# Side-chain substitutions in a minibinder against a DUF2383 protein

A methionine projects from a helix of the DUF2383 domain-containing protein from Rhodospirillaceae, offering a flexible, nonpolar side chain at a site otherwise rich in charges. Here a 66-residue minibinder lays two helices across that site. All structures and all gains or losses in binding are computed predictions, and none has been checked by experiment.

Target sequence: MSEALRTALEEALDSEYRAEATFEAAIAAFGPVEPFVGVVEAARRNTDDLLRLFERHGLEPPANRWRGRIPKPADVAEACQTARNAVQDAAECYDRLIDRIEAEDARAVIQRLRDVARAMDLPMLKDCCDRSHHLDSL

Starting binder sequence: GLYARAHRPLAAIHVALLRAYKNAPSPEEKERLSEIIYEFLRAAVKILFEAAEEDERETRRTGIPV

A model of the two together, with the target as the first chain:
């Protein structure tokens, strides 16, 4: 029971750590510009929420294995695409996890993270990709 | 469409709330902001999903993307 919860929360946190590192790499390459500033702050709040779940359930969180290890993107188009992919992957991860989580408080957090990623973050990153890709079509 | 028009102001508010949360001076203030952000996000997600559904209904009805 608690092993299933631990594994689910570890997957969720790892997905958020990877997204955060991806956005940090974009900021390192191109400066603190939108949408990367907005999505990195969202990812940091998401990790705070997940870490509070680990604490509430007496679980030890995994280390952040992604910090500083995502290569800087070569251009803004790549930065947009890799950031979009990271958020998409996190949302799909949350979809898979929701049915595996019996603890109501943890399931509610994961559902919220998924819904926010899809409703708030992904449209912002799609616009980023479209703007950078549109110039190639002209 | 309705989705894009709603998303822009809601995303701007979200960014402002996250900045306030980051800058909160105490755990008590962070907890208060966390509750505000939670309530905001619940409402915002509902608004955005409803807007997306309405845009999809309009596209289905007219055959023209909104």
């Amino acid at each position: 029971m608690s092993e299933a919860l631990r594994t689910a929360l570890e997957e969720a946190l790892d997905s958020e750590y990877r997204a955060e590192a991806t956005f940090e790499a974009a900021i390192a390459a191109f400066g603190p510009v939108e949408p990367f500033v907005g999505v990195v702050e969202a990812a940091r709040r998401n990790t705070d929420d997940l870490l509070r779940l680990f604490e509430r359930h007496g679980l030890e969180p995994p280390a952040n294995r992604w910090r500083g290890r995502i290569p800087k993107p070569a251009d803004v188009a790549e930065a947009c695409q890799t950031a979009r992919n990271a958020v998409q992957d996190a949302a799909e991860c949350y979809d898979r996890l929701i049915d595996r989580i019996e603890a109501e408080d943890a399931r509610a957090v994961i559902q919220r993270l998924r819904d926010v990623a899809r409703a708030m973050d992904l449209p912002m990153l799609k616009d980023c990709c479209d703007r950078s890709h549109h110039l190639d079509s002209l | 469409g309705l989705y894009a028009r709603a998303h822009r102001p809601l995303a701007a508010i979200h960014v402002a709330l996250l900045r306030a949360y980051k800058n909160a001076p105490s755990p008590e203030e962070k907890e208060r902001l966390s509750e505000i952000i939670y309530e905001f996000l619940r409402a915002a997600v509902k608004i955005l999903f409803e807007a997306a559904e309405e845009d999809e209904r309009e596209t289905r009805r007219t055959g023209i993307p909104v």

The methionine is target M120, which forms a nonpolar patch with V116, A119, P123 and M124. Beside it lies a charged target surface containing E41, R45, D48, D49, R52 and R112. Each design is made from, and compared with, the best sequence so far, called the parent.

## Design 1: A to I at position 11, I to L at position 37, R to D at position 42

In the starting binder, A11 on helix 1 only grazes target M120. On helix 2, I37 rests against target R45, and R42 has no lasting partner.

The predicted effect is positive, and all three substitutions are carried forward. Binder I11 reaches target M120 and M124, L37 stays against R45, and D42 makes no stable contact. Binder Y38 also gains a hydrogen bond to target D49. Better filling beside the methionines is a plausible cause, but the substitutions are not separated here.

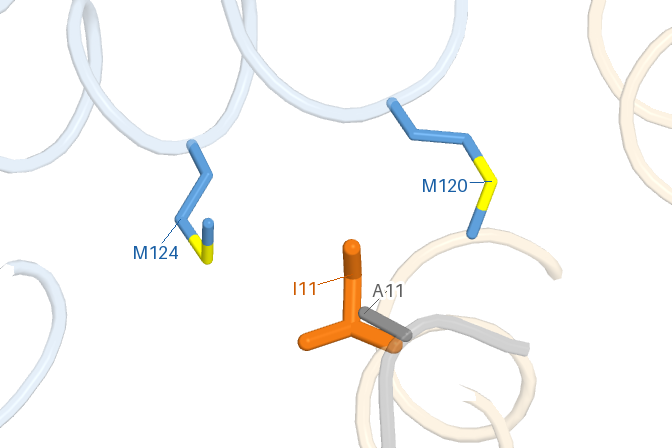
A to I at position 11 beside target M120 and M124, with the old side chain gray, the new one orange and target residues blue. Only one of the repeated predictions is pictured each time, with dashes for its possible hydrogen bonds; the description keeps to bonds found in a majority of the models.

## Design 2: A to L at position 44

Binder A44, on helix 2, lies just within reach of target M120. Leucine is predicted to be severely damaging, and the parent is kept. The model finds no reliable arrangement for the complex, so new contacts cannot be assigned. The position may lack room for a larger side chain.

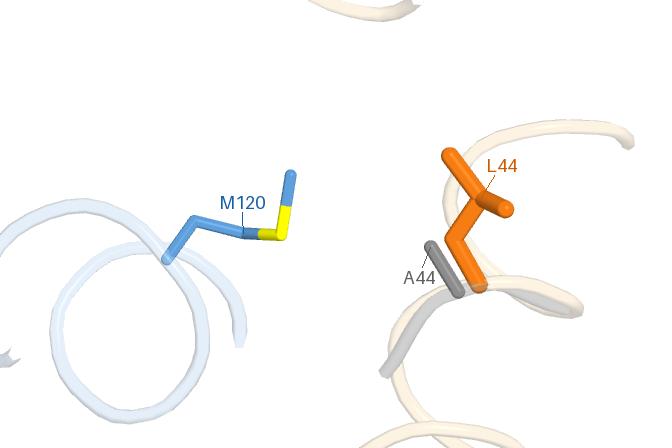
A to L at position 44, with target M120.

## Design 3: L to Q at position 37

Binder L37 lies against target R45. With glutamine here, the design is more likely to bind, by the model, and becomes the parent.

Q37 forms a hydrogen bond to target R45, suggesting that an amide suits the charged arginine tip better than a hydrocarbon does. The surroundings adjust too: binder H14 and Y38 gain hydrogen bonds to target D121 and R45, respectively, while binder H7 loses its bond to the M120 backbone.

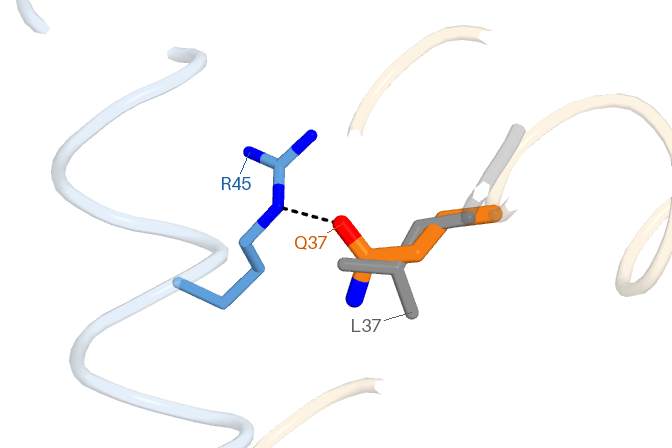
L to Q at position 37, with target R45.

## Design 4: L to E at position 18

On helix 1, binder L18 sits among target E41, A42 and R45. Glutamate is predicted to destabilize the complex greatly and is discarded. Of those neighbors it retains only R45, and the bond from binder H14 to target D121 disappears. Leucine probably fits against the alanine and the hydrocarbon stems of the charged residues, where a carboxylate would be partly buried and near the like charge of target E41.

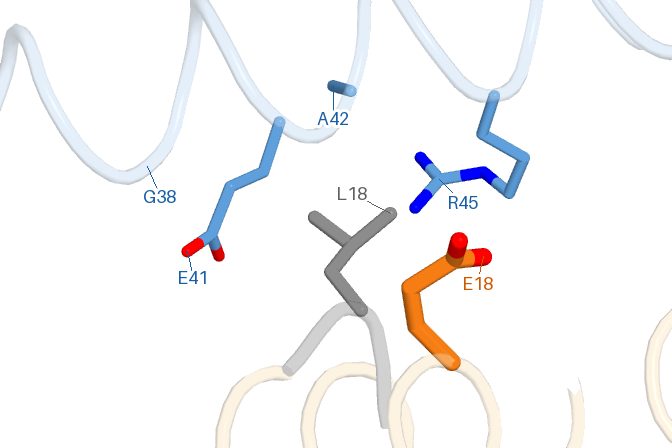
L to E at position 18, with target G38, E41, A42 and R45.

## Design 5: Y to F at position 3

Binder Y3, near the start of helix 1, leans on target P123. Removing its hydroxyl has a strongly positive predicted effect, and F3 enters the parent.

The ring still meets the proline. Meanwhile, binder H7 recovers its hydrogen bond to the target M120 backbone and its contact with M124, and binder L48 settles against M120. A wholly nonpolar ring may let the binder seat better on this patch.

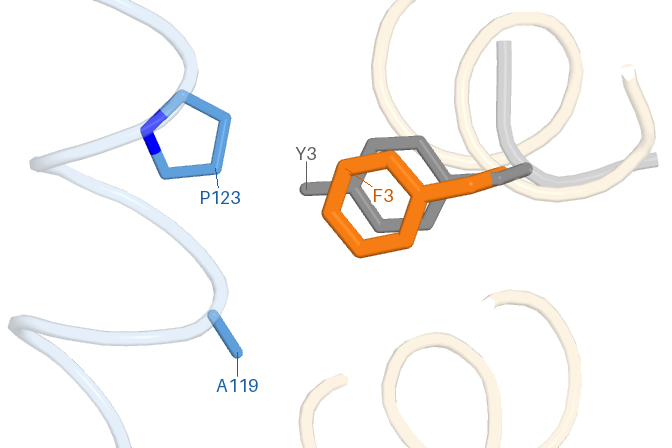
Y to F at position 3, with target A119 and P123.

## Design 6: Y to D at position 38

Binder Y38, on helix 2, hydrogen-bonds to target R45 and D49 and touches R112. Aspartate is predicted to be tolerated without benefit, so tyrosine stays. D38 forms salt bridges with target R45 and R112 but also approaches the negative D49. Attraction and repulsion may roughly cancel.

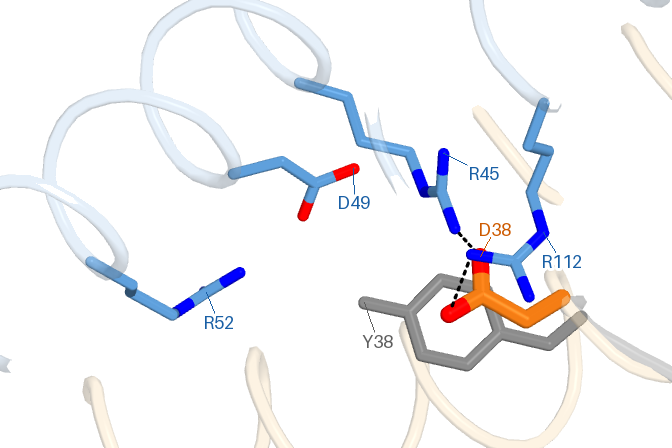
Y to D at position 38, with target R45, D49, R52 and R112.

## Design 7: L to Y at position 41

Binder L41, on helix 2, covers target V116. Predicted binding is essentially unchanged with tyrosine, and the parent stands. The ring reaches both V116 and M120 of the target, so an added contact does not necessarily bring an advantage.

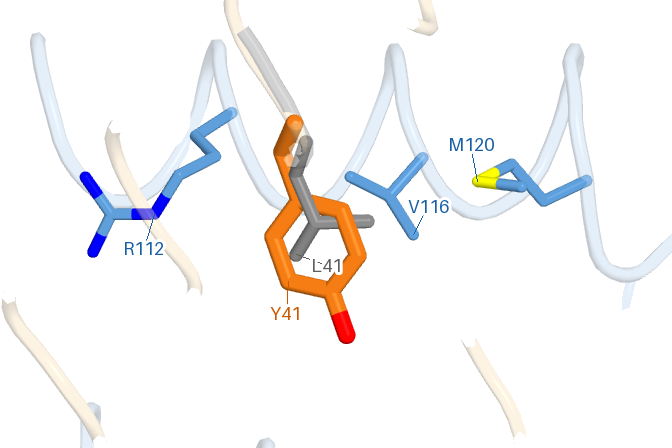
L to Y at position 41, with target R112, V116 and M120.

## Design 8: S to E at position 34

Binder S34, on helix 2, hydrogen-bonds to target R45. The predicted effect of glutamate is negative, and serine is retained. The new side chain makes a salt bridge with R45, but binder Y21 loses its hydrogen bond to target R52. The longer, charged residue may disturb the neighboring polar network by more than it contributes.

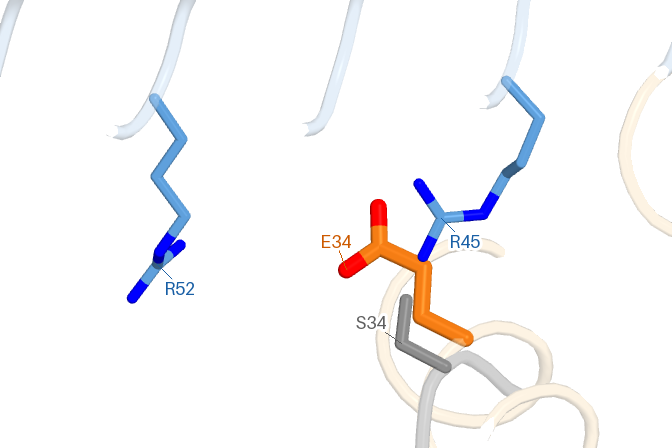
S to E at position 34, with target R45 and R52.

## Design 9: F to E at position 3, Y to V at position 21, F to Q at position 40

In the parent, F3 touches target P123 and F40 touches target M120. Binder Y21, on helix 1, lies along target R45 and hydrogen-bonds to D48 and R52.

This design is far less likely to bind, by the model, and none of its substitutions is kept. No dependable bound structure emerges. Removing aromatic rings from both the nonpolar and charged regions probably costs too much, although no single substitution can be blamed.

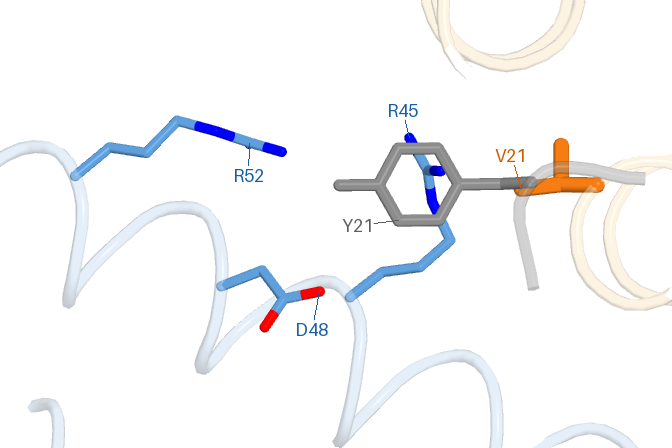
Y to V at position 21, with target R45, D48 and R52.

## Design 10: H to F at position 7

Binder H7, on helix 1, contacts target P123 and M124 and hydrogen-bonds to the M120 backbone. Phenylalanine is predicted to destabilize the complex, so H7 remains. The new ring touches all of these residues but cannot form the hydrogen bond. Nonpolar contact apparently fails to compensate for leaving that backbone group without its partner.

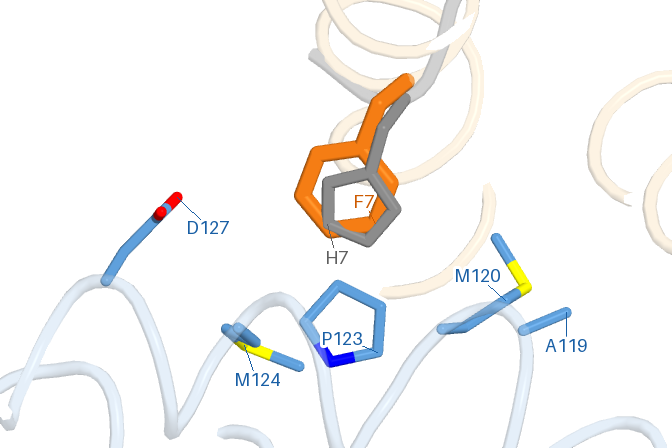
H to F at position 7, with target A119, M120, P123, M124 and D127.

## Design 11: K to M at position 22

Late in helix 1, binder K22 forms a salt bridge with target E41. Methionine is predicted to be damaging and is not adopted. It spreads across target E41, R44 and R45, while binder R19 takes up a salt bridge with E41. Neither change seems to replace the favorable charge at position 22.

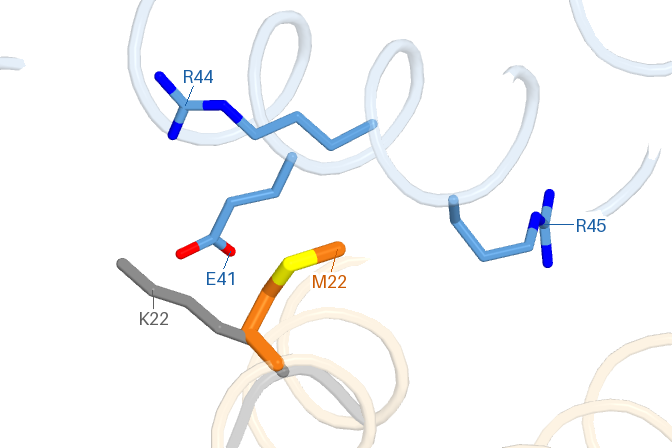
K to M at position 22, with target E41, R44 and R45.

## Design 12: I to V at position 11

Binder I11 spans target M120 and M124. Shortening it to valine has a neutral predicted effect, and the parent keeps isoleucine. V11 loses M120 but holds M124, which suggests that a smaller branched side chain fills this space adequately.

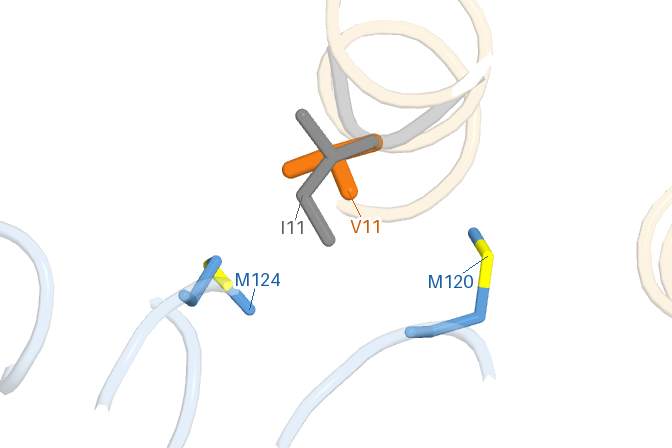
I to V at position 11, with target M120 and M124.

## Design 13: Y to D at position 38, L to N at position 41, A to V at position 43

On binder helix 2, Y38 meets target R45, D49 and R112, L41 meets target V116, and A43 has no persistent contact. The combination is predicted to be tolerated, but it does not displace the parent.

Binder D38 again pairs with target R45 and R112 while lying near D49. Binder N41 still touches target V116, V43 remains unengaged, and D42 gains a salt bridge to target R112. This stretch appears to accept polar residues, though individual gains and losses could be masking one another.

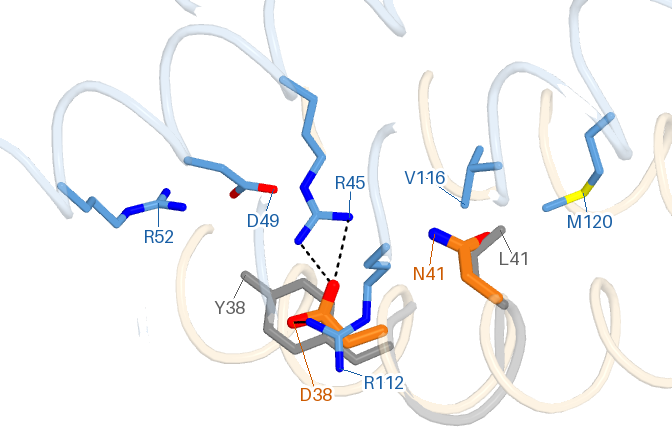
Y to D at position 38 and L to N at position 41, with target R45, D49, R52, R112, V116 and M120.

## Design 14: F to Y at position 49

Binder F49, on helix 2, rests on target D115 and A119. By the model, the tyrosine variant is about as likely to bind, and F49 is retained. Y49 gains a hydrogen bond to D115 but gives up A119, perhaps an even exchange.

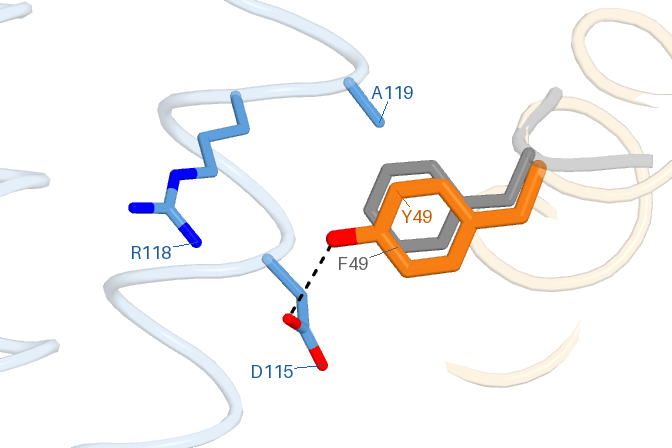
F to Y at position 49, with target D115, R118 and A119.

## Design 15: Y to Q at position 21

Binder Y21 lays its ring on target R45 and hydrogen-bonds to D48 and R52. Glutamine has a strongly negative predicted effect and is rejected. Q21 bonds only to R45, and the salt bridge between binder K22 and target E41 is lost. Tyrosine probably supplies a combination of flat surface and polar reach that glutamine lacks, a reading also consistent with design 9.

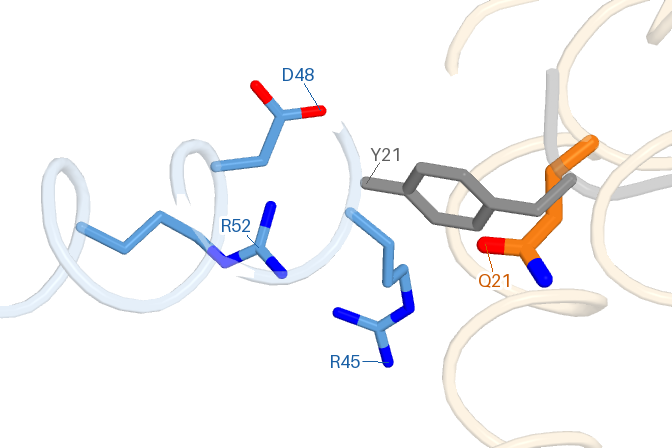
Y to Q at position 21, with target R45, D48 and R52.

## Design 16: E to H at position 31

Binder E31, early in helix 2, makes only glancing contact with target R52. Histidine leaves the design less likely to bind, by the model, so the parent is unchanged.

H31 is similarly peripheral, and its direct contacts do not explain the result. However, binder Y21, K22 and S34 lose polar bonds to target R52, E41 and R45, respectively. A negative charge near R52 may help to organize this region.

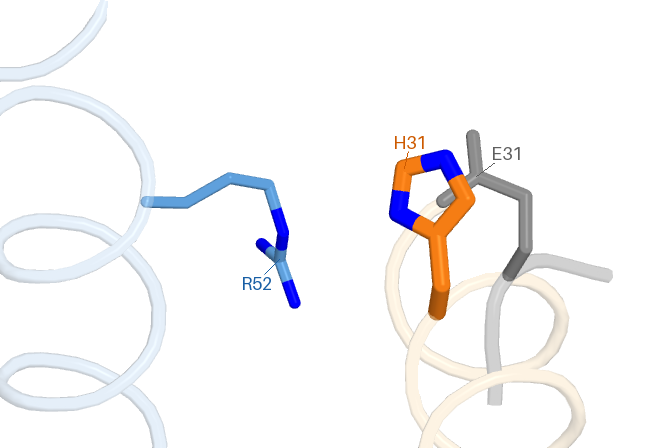
E to H at position 31, with target R52.

## Design 17: H to F at position 14

Binder H14, midway along helix 1, touches target M120 and hydrogen-bonds to D121. The substitution is predicted to be highly damaging, and histidine stays.

F14 contacts target V116, M120 and M124 but offers D121 no hydrogen bond. Binder H7 also shifts its bond from the backbone of target M120 to that of A119. An unsatisfied carboxylate and altered seating of the helix are likely costs.

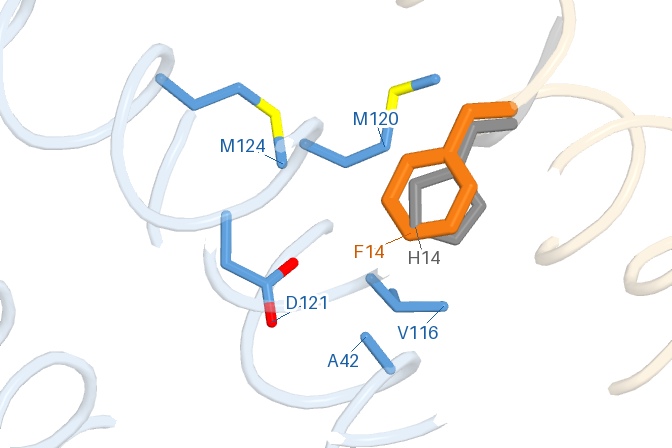
H to F at position 14, with target A42, V116, M120, D121 and M124.

## Design 18: L to E at position 41

The parent's L41 sits against target V116. Glutamate is predicted neither to stabilize nor to destabilize the complex appreciably, and it is not carried forward. It keeps the V116 contact and forms salt bridges with target R45 and R112, while binder S34 and Y38 lose their hydrogen bonds to R45. The arginine may simply be trading partners.

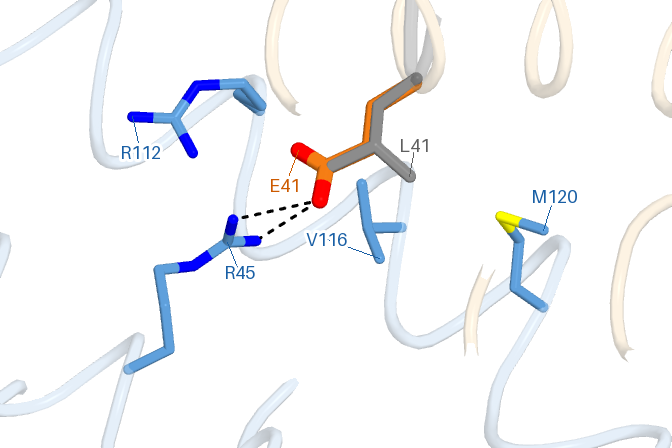
L to E at position 41, with target R45, R112, V116 and M120.

## Design 19: A to I at position 44

Binder A44 scarcely brushes target M120. Isoleucine is predicted to destabilize the complex markedly, and alanine is kept. I44 presses against M120, while binder H7 loses target M124 and moves its hydrogen bond to the A119 backbone. Together with the leucine result, this suggests that bulk at position 44 pushes the binder out of its preferred fit.

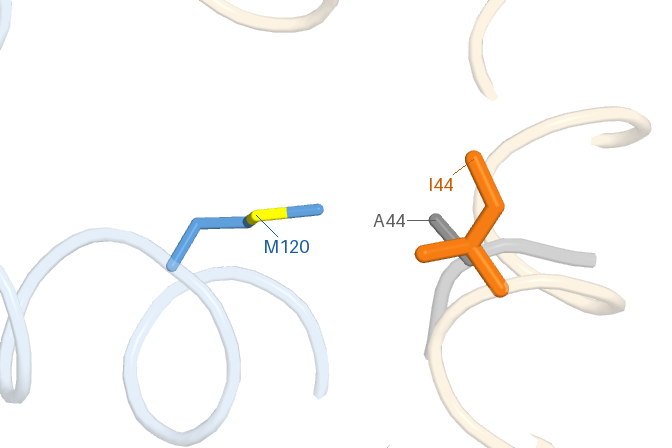
A to I at position 44, with target M120.

## The final binder and what the target favors

Design 5 is the best overall and is far more likely to bind than the starting sequence, by the model. It carries Y to F at position 3, A to I at position 11, I to Q at position 37 and R to D at position 42. Its interface is predicted with confidence.

Final binder sequence: GLFARAHRPLIAIHVALLRAYKNAPSPEEKERLSEIQYEFLDAAVKILFEAAEEDERETRRTGIPV

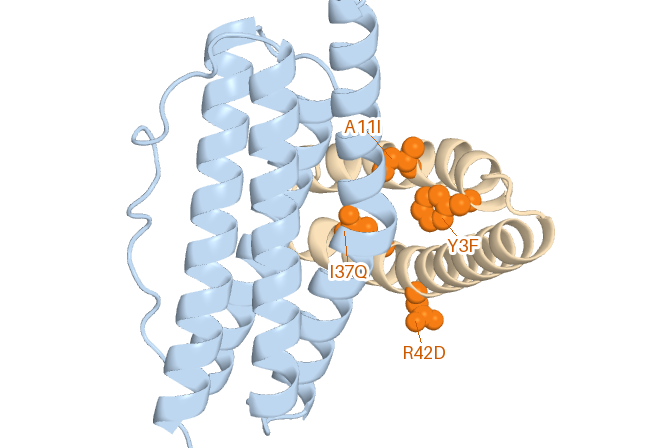
The final complex, with the target pale blue, the binder pale orange and the side chains that differ from the start shown as orange spheres.

Around target M120, P123 and M124, the predictions favor nonpolar packing combined with well-placed hydrogen bonds. In the binder, this means phenylalanine at position 3, isoleucine or valine at 11, and histidines at 7 and 14 to engage the target backbone and D121. Position 44 is best left small.

On the charged surface around target R45, they favor a binder with leucine at 18, tyrosine at 21, lysine at 22, glutamate at 31, serine at 34 and glutamine at 37. Binder positions 38, 41 and 49 are more permissive, accepting the alternatives tried without predicted gain.

The predictions argue against bulk at 44, glutamate at 18 or 34, loss of the ring at 21, loss of charge at 22 or 31, and phenylalanine in place of either histidine. Against this target, an added contact is seldom expected to help if it displaces the polar bonds already present.